Interviewer: The target is a glutaredoxin domain-containing protein from Candidatus Pacearchaeota: MKIALYSIPNCIHAEAFKIFLKKNNLPHKEIKINNENIHELRKLSFQDKISILKVTKSHGITIFTGFNEYSLNLNIIEHIKKYNPKIRT

The starting design is a 90-residue minibinder: SPKRLVTPENRDEVFNKPEFMSIIELMAISAAKMKGEGVSEEEIDRAIREIIREYFRRKGLKLDEKILEEFSKEIFPIGEEKLRDYEASQ

Predicted complex (target, then binder):
Amino acid sequence: MKIALYSIPNCIHAEAFKIFLKKNNLPHKEIKINNENIHELRKLSFQDKISILKVTKSHGITIFTGFNEYSLNLNIIEHIKKYNPKIRT
Amino acid sequence: SPKRLVTPENRDEVFNKPEFMSIIELMAISAAKMKGEGVSEEEIDRAIREIIREYFRRKGLKLDEKILEEFSKEIFPIGEEKLRDYEASQ
Repeated sequence: MKIALYSIPNCIHAEAFKIFLKKNNLPHKEIKINNENIHELRKLSFQDKISILKVTKSHGITIFTGFNEYSLNLNIIEHIKKYNPKIRT
Repeated sequence: SPKRLVTPENRDEVFNKPEFMSIIELMAISAAKMKGEGVSEEEIDRAIREIIREYFRRKGLKLDEKILEEFSKEIFPIGEEKLRDYEASQ
């Protein structure tokens, strides 16, 4: 599983993504958005106002447009728990 | 089925407390960082409320505006402490 953060400057969503990833010990690449690469953000998410998280798994790519801990837990954390049968409290 | 409305009166019955505290902590750290970067508290509050509203909407829950105000009252006072703790753990 590979995680990339496309971060807009001064964006609370980007900060929330980083905090979530750090708390869950999930390494990621950060792609800081600027005028030269903002087209990549638009292509991935069809908008340019909100930071996104791109999660690449063996079977596909999921784009999170904006921070939502519920959606991230379902996609990332529950995926890890599913493939690790020894569950901690 | 209709979305369940969360009010101050039923909040404790609807929210999982560890999950609720996770959101509060994340938003508090994020708010304090944005405030240090010069973003106004009004803009930060608006963004936090939208994030919280969308979180619960994805769970099938609709929030009363009074609940969002309660979240803001919990988040902003603890921001500096939570940011310090977060940065110390880096």

How does it sit?

Designer: Its second helix lies across the target's Ile12, Ile19 and Phe67, with salt bridges to Glu15 and Lys23. Its third helix meets the target's His13 and the stretch from Asn68 to Tyr70, and its C-terminal end reaches Ile19 and Lys22. All structures and binding effects here are computed, with none tested experimentally.

Interviewer: The first round changes the binder's third helix: phenylalanine in place of Glu50, which has no steady target contact, and methionine in place of Glu54, which makes a backbone hydrogen bond with the target's Asn68. Would predicted binding differ?

Designer: Yes, it is far weaker, with no reliable pose. Two surface charges give way to hydrophobic groups, but their effects can't be separated here.

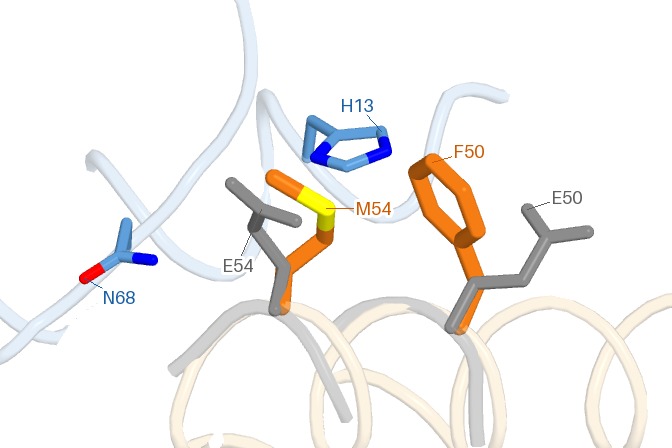
Methionine in place of Glu54 and phenylalanine in place of Glu50, overlaid on the earlier pose near the target's His13 and Asn68, with old side chains gray, new ones orange and target residues blue. Here and below, any dashes link polar atoms that lie close in one sampled model; the discussion ignores those that don't recur across predictions.

Interviewer: Does glutamine in place of Glu54, alone, retain less affinity than the running best?

Designer: Yes, much less is predicted, and the placement is uncertain. Glutamine keeps the shape, so the negative charge may matter, though the bond to the target's Asn68 doesn't establish that.

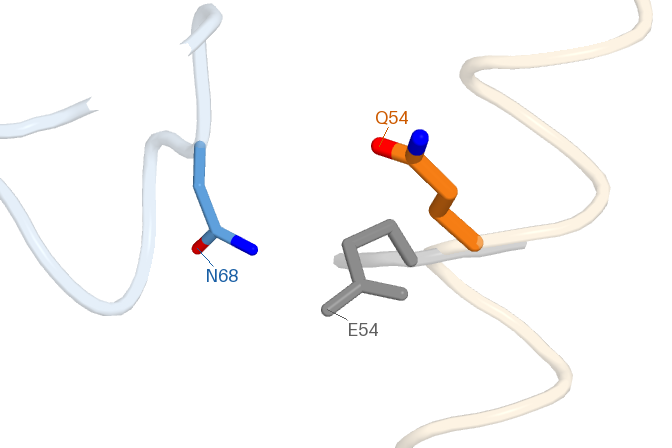
Glutamine in place of Glu54, with the target's Asn68.

Interviewer: Ile23, in the second helix, grazes the target's Glu69. Would histidine in place of Ile23 mature affinity?

Designer: No, modelled affinity erodes sharply and no clear complex emerges. A polar ring may fit poorly here, although so light a contact explains little.

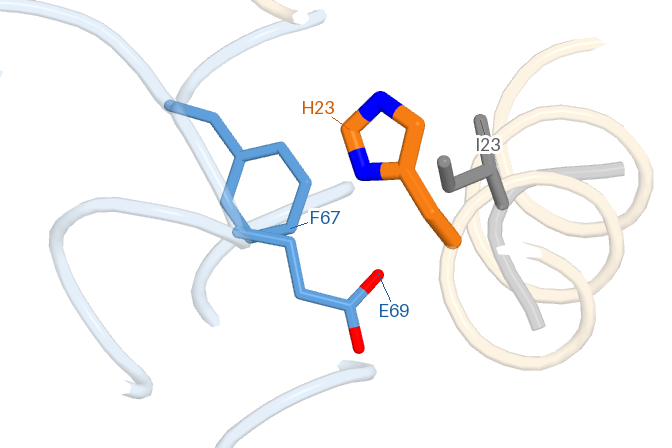
Histidine in place of Ile23, with the target's Phe67 and Glu69.

Interviewer: In the third helix, take leucine in place of Ala47, which brushes the target's Ile12, and glutamine in place of Arg58, which rests on its Tyr70. Would I regret ordering that?

Designer: Probably. Predicted binding is far worse, without a settled pose. Leucine might crowd the site, or glutamine might cover the tyrosine less well.

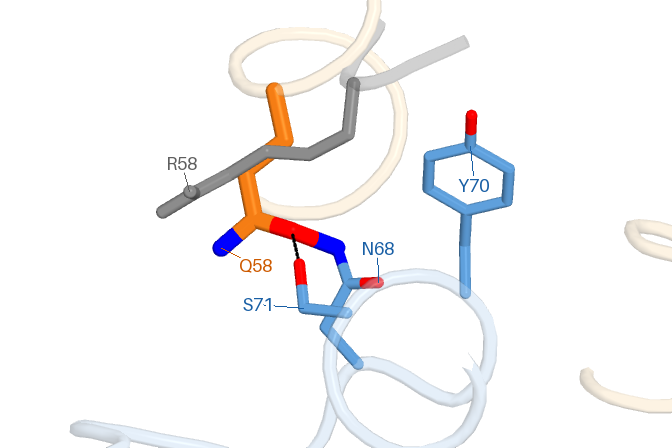
Glutamine in place of Arg58, with the target's Asn68, Tyr70 and Ser71.

Interviewer: The binder's Lys33 forms a salt bridge with the target's Glu15, and its Lys59 lies against the target's Tyr70. Would glutamate in place of Lys33 and glutamine in place of Lys59 alter binding?

Designer: Yes, it is predicted to be much weaker, and the docking is unresolved. Turning an attraction into a repulsion is a plausible cause, but either replacement could contribute.

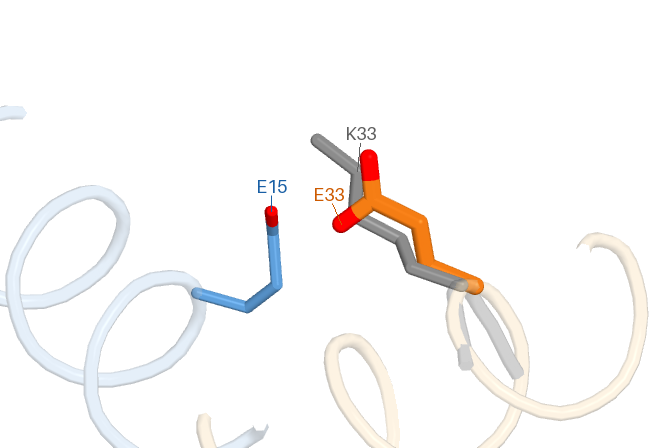
Glutamate in place of Lys33, overlaid on the earlier pose with the target's Glu15.

Interviewer: Ser22, in the second helix, hydrogen-bonds to the target's Glu69. Does valine in place of Ser22 retain less affinity?

Designer: Yes, far less in the model, which finds no convincing arrangement. Valine has no hydroxyl to offer the carboxylate, which probably accounts for the loss.

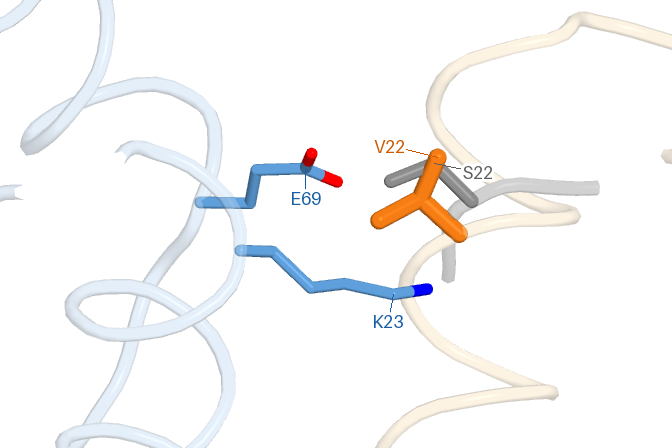
Valine in place of Ser22, with the target's Lys23 and Glu69.

Interviewer: Tyr55, in the third helix, sits against the target's Glu69 and Tyr70. Is tryptophan in place of Tyr55 affinity-maturing?

Designer: No, computed affinity falls steeply and the binder's position becomes doubtful. The larger ring system may not fit the space.

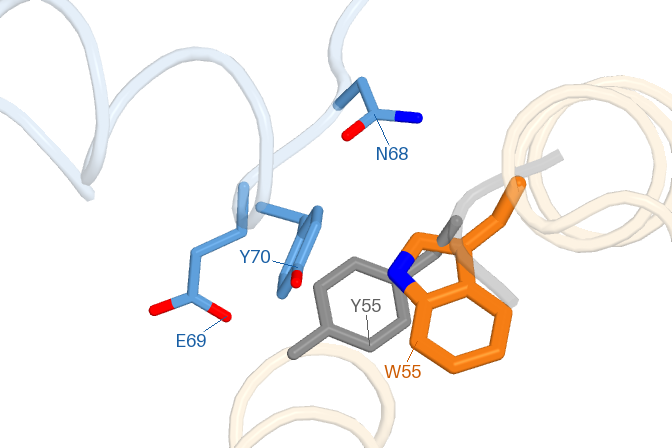
Tryptophan in place of Tyr55, with the target's Asn68, Glu69 and Tyr70.

Interviewer: Ser30, midway along the second helix, touches the target's Ile12. Would I regret proline in place of Ser30?

Designer: Probably, as expected binding is much worse, with no dependable pose. Proline lacks both a hydroxyl and a backbone amide hydrogen, and likely distorts this helix.

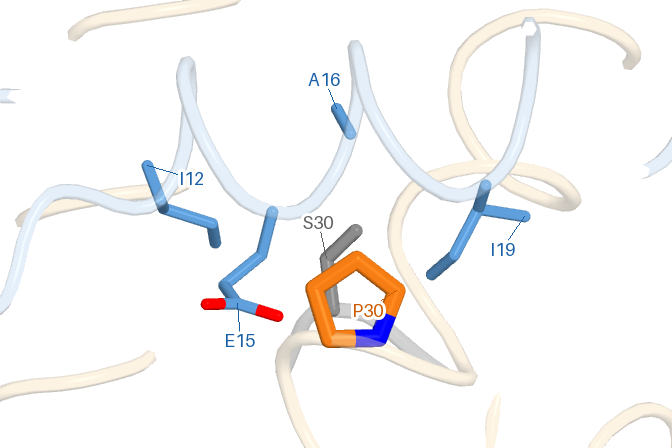
Proline in place of Ser30, with the target's Ile12, Glu15, Ala16 and Ile19.

Interviewer: Back to the light contact with the target's Glu69. Would arginine in place of Ile23 change binding?

Designer: Yes, the prediction is far weaker and gives no firm placement, despite the opposite charges. Taken with histidine, this suggests the position prefers a compact hydrophobic group.

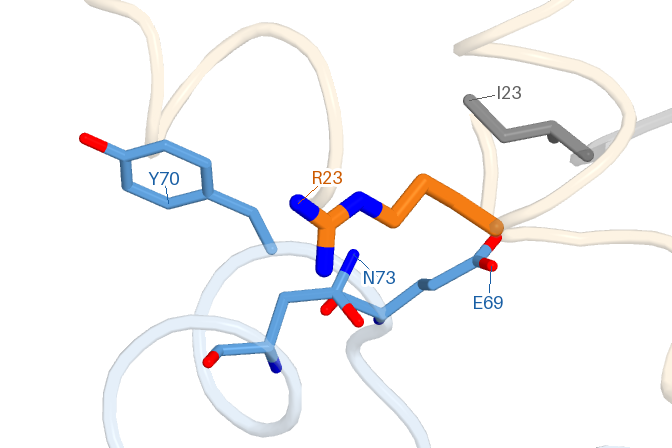
Arginine in place of Ile23, overlaid on the earlier pose with the target's Glu69, Tyr70 and Asn73.

Interviewer: Next come histidine in place of Ile29, which meets the target's Ile19, and isoleucine in place of Val39, a loop residue skimming its Asn10. Is less affinity retained?

Designer: Yes, far less is predicted, and the complex is poorly defined. Histidine may spoil a hydrophobic pairing, though the loop replacement could share the blame.

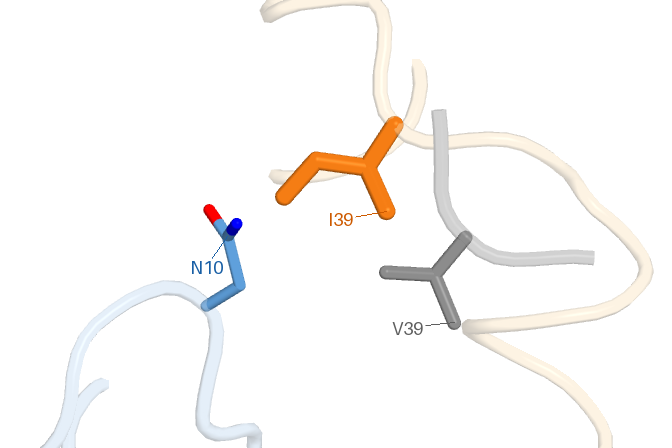
Isoleucine in place of Val39, with the target's Asn10.

Interviewer: In the second helix, Leu26 contacts the target's Ile19 and Phe67, and Met34 its Asn10, Cys11 and Ile12. Do phenylalanine in place of Leu26 and histidine in place of Met34 mature affinity?

Designer: No, modelled affinity drops greatly, leaving no trustworthy pose. Both put rigid rings where flexible chains lay, and either might disrupt the packing.

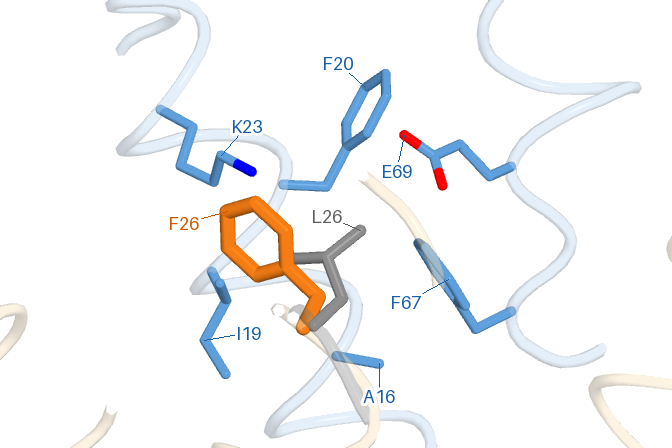
Phenylalanine in place of Leu26, overlaid on the earlier pose with the target's Ala16, Ile19, Phe20, Lys23, Phe67 and Glu69.

Interviewer: Would I regret threonine in place of Ile29 with isoleucine in place of Ser30? The originals touch the target's Ile19 and Ile12, respectively.

Designer: Probably. Computed binding is far poorer and the fit is unclear. Threonine offers less hydrophobic surface, while isoleucine may be too bulky where serine sat. Neither is isolated.

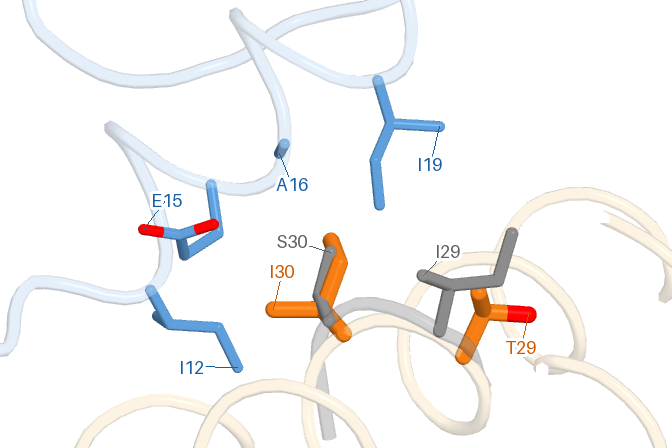
Threonine in place of Ile29 and isoleucine in place of Ser30, with the target's Ile12, Glu15, Ala16 and Ile19.

Interviewer: The binder's Ile51 leans on the target's His13, and its terminal Gln90 on the target's Lys22. Would leucine in place of Ile51 and glutamate in place of Gln90 make a difference?

Designer: Yes, predicted binding is much weaker, with no credible docking. Both look mild, and the contacts don't explain the result.

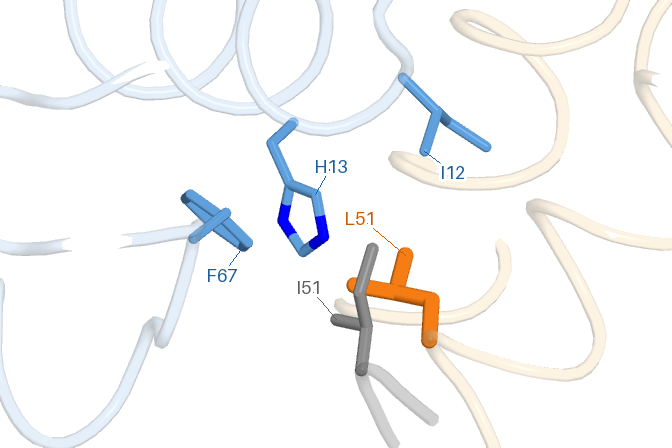
Leucine in place of Ile51, with the target's Ile12, His13 and Phe67.

Interviewer: Glu25, in the second helix, forms a salt bridge with the target's Lys23. Does glutamine in place of Glu25 retain less affinity?

Designer: Yes, far less is expected, and no pose is secure. Size hardly changes, so the lost charge pairing is the likely reason.

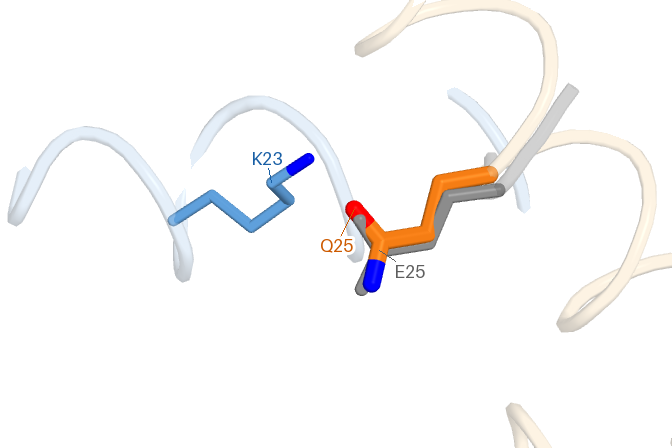
Glutamine in place of Glu25, overlaid on the earlier pose with the target's Lys23.

Interviewer: Returning to the contact with the target's Ile19 and Phe67, is isoleucine in place of Leu26 affinity-maturing?

Designer: Yes, predicted affinity rises greatly, and this becomes the running best. Ile26 keeps both contacts and adds the target's Ala16 and Phe20. The binder's Ser30 also gains a hydrogen bond to the backbone of that alanine. Branching nearer the backbone seems to suit this hydrophobic patch and may seat the helix better.

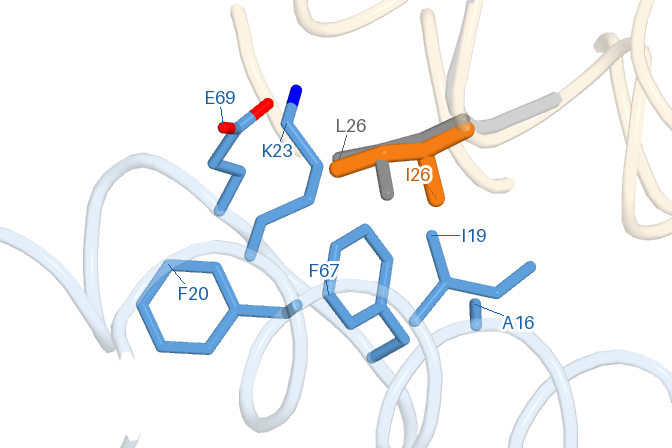
Isoleucine in place of Leu26, with the target's Ala16, Ile19, Phe20, Lys23, Phe67 and Glu69.

Interviewer: With Ile26 kept, take glutamate in place of Lys17, a loop residue without steady target contact, and leucine in place of Met34, which now touches the target's Asn10, Cys11, Ile12 and Glu15. Would I regret it?

Designer: No, predicted binding improves on the running best, and both are kept. Leu34 has the same partners, and Glu17 still has no steady one. The binder's Glu19 now meets the target's Tyr70 and hydrogen-bonds to its Asn73. The binder's Ile23 settles against the target's Glu69, while Tyr55 loses that contact. A small repositioning may be responsible, but neither replacement can be credited alone.

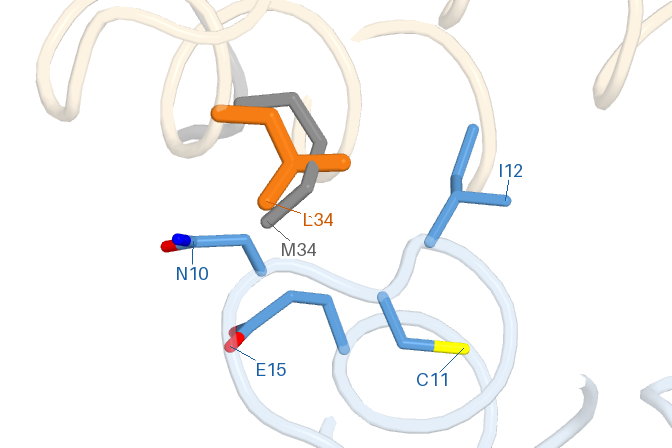
Leucine in place of Met34, with the target's Asn10, Cys11, Ile12 and Glu15.

Interviewer: Which design is best overall?

Designer: The one carrying Glu17, Ile26 and Leu34, with a confidently modelled interface and far stronger predicted binding than the start: SPKRLVTPENRDEVFNEPEFMSIIEIMAISAAKLKGEGVSEEEIDRAIREIIREYFRRKGLKLDEKILEEFSKEIFPIGEEKLRDYEASQ

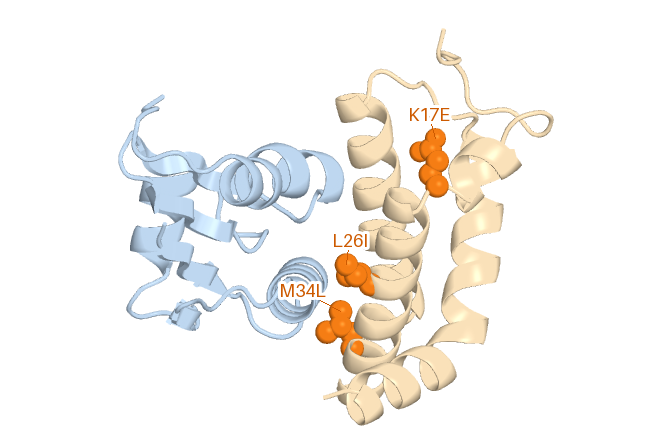
The final complex, with the target pale blue, the binder pale orange and side chains that differ from the start as orange spheres.

Interviewer: What does this target want from a binder?

Designer: The predictions favor aliphatic side chains along the second helix, above all Ile26 against the target's Ala16, Ile19, Phe20 and Phe67. The binder's Ile23, Ile29 and Leu34 extend that surface, with small Ser30 bonding to the target's backbone.

Around it, they favor matched polar groups: the binder's Ser22 for the target's Glu69, Glu25 for its Lys23, and probably Lys33 for its Glu15. On the third helix, they favor keeping Glu54 by the target's Asn68 and Tyr55 against its Tyr70, which the binder's Arg58 and Lys59 also cover.

They disfavor proline in the contact helix, larger rings at close contacts, and removing those charges or hydroxyls. Lessons from paired replacements remain tentative, and variants without a clear pose say little about which contact gives way.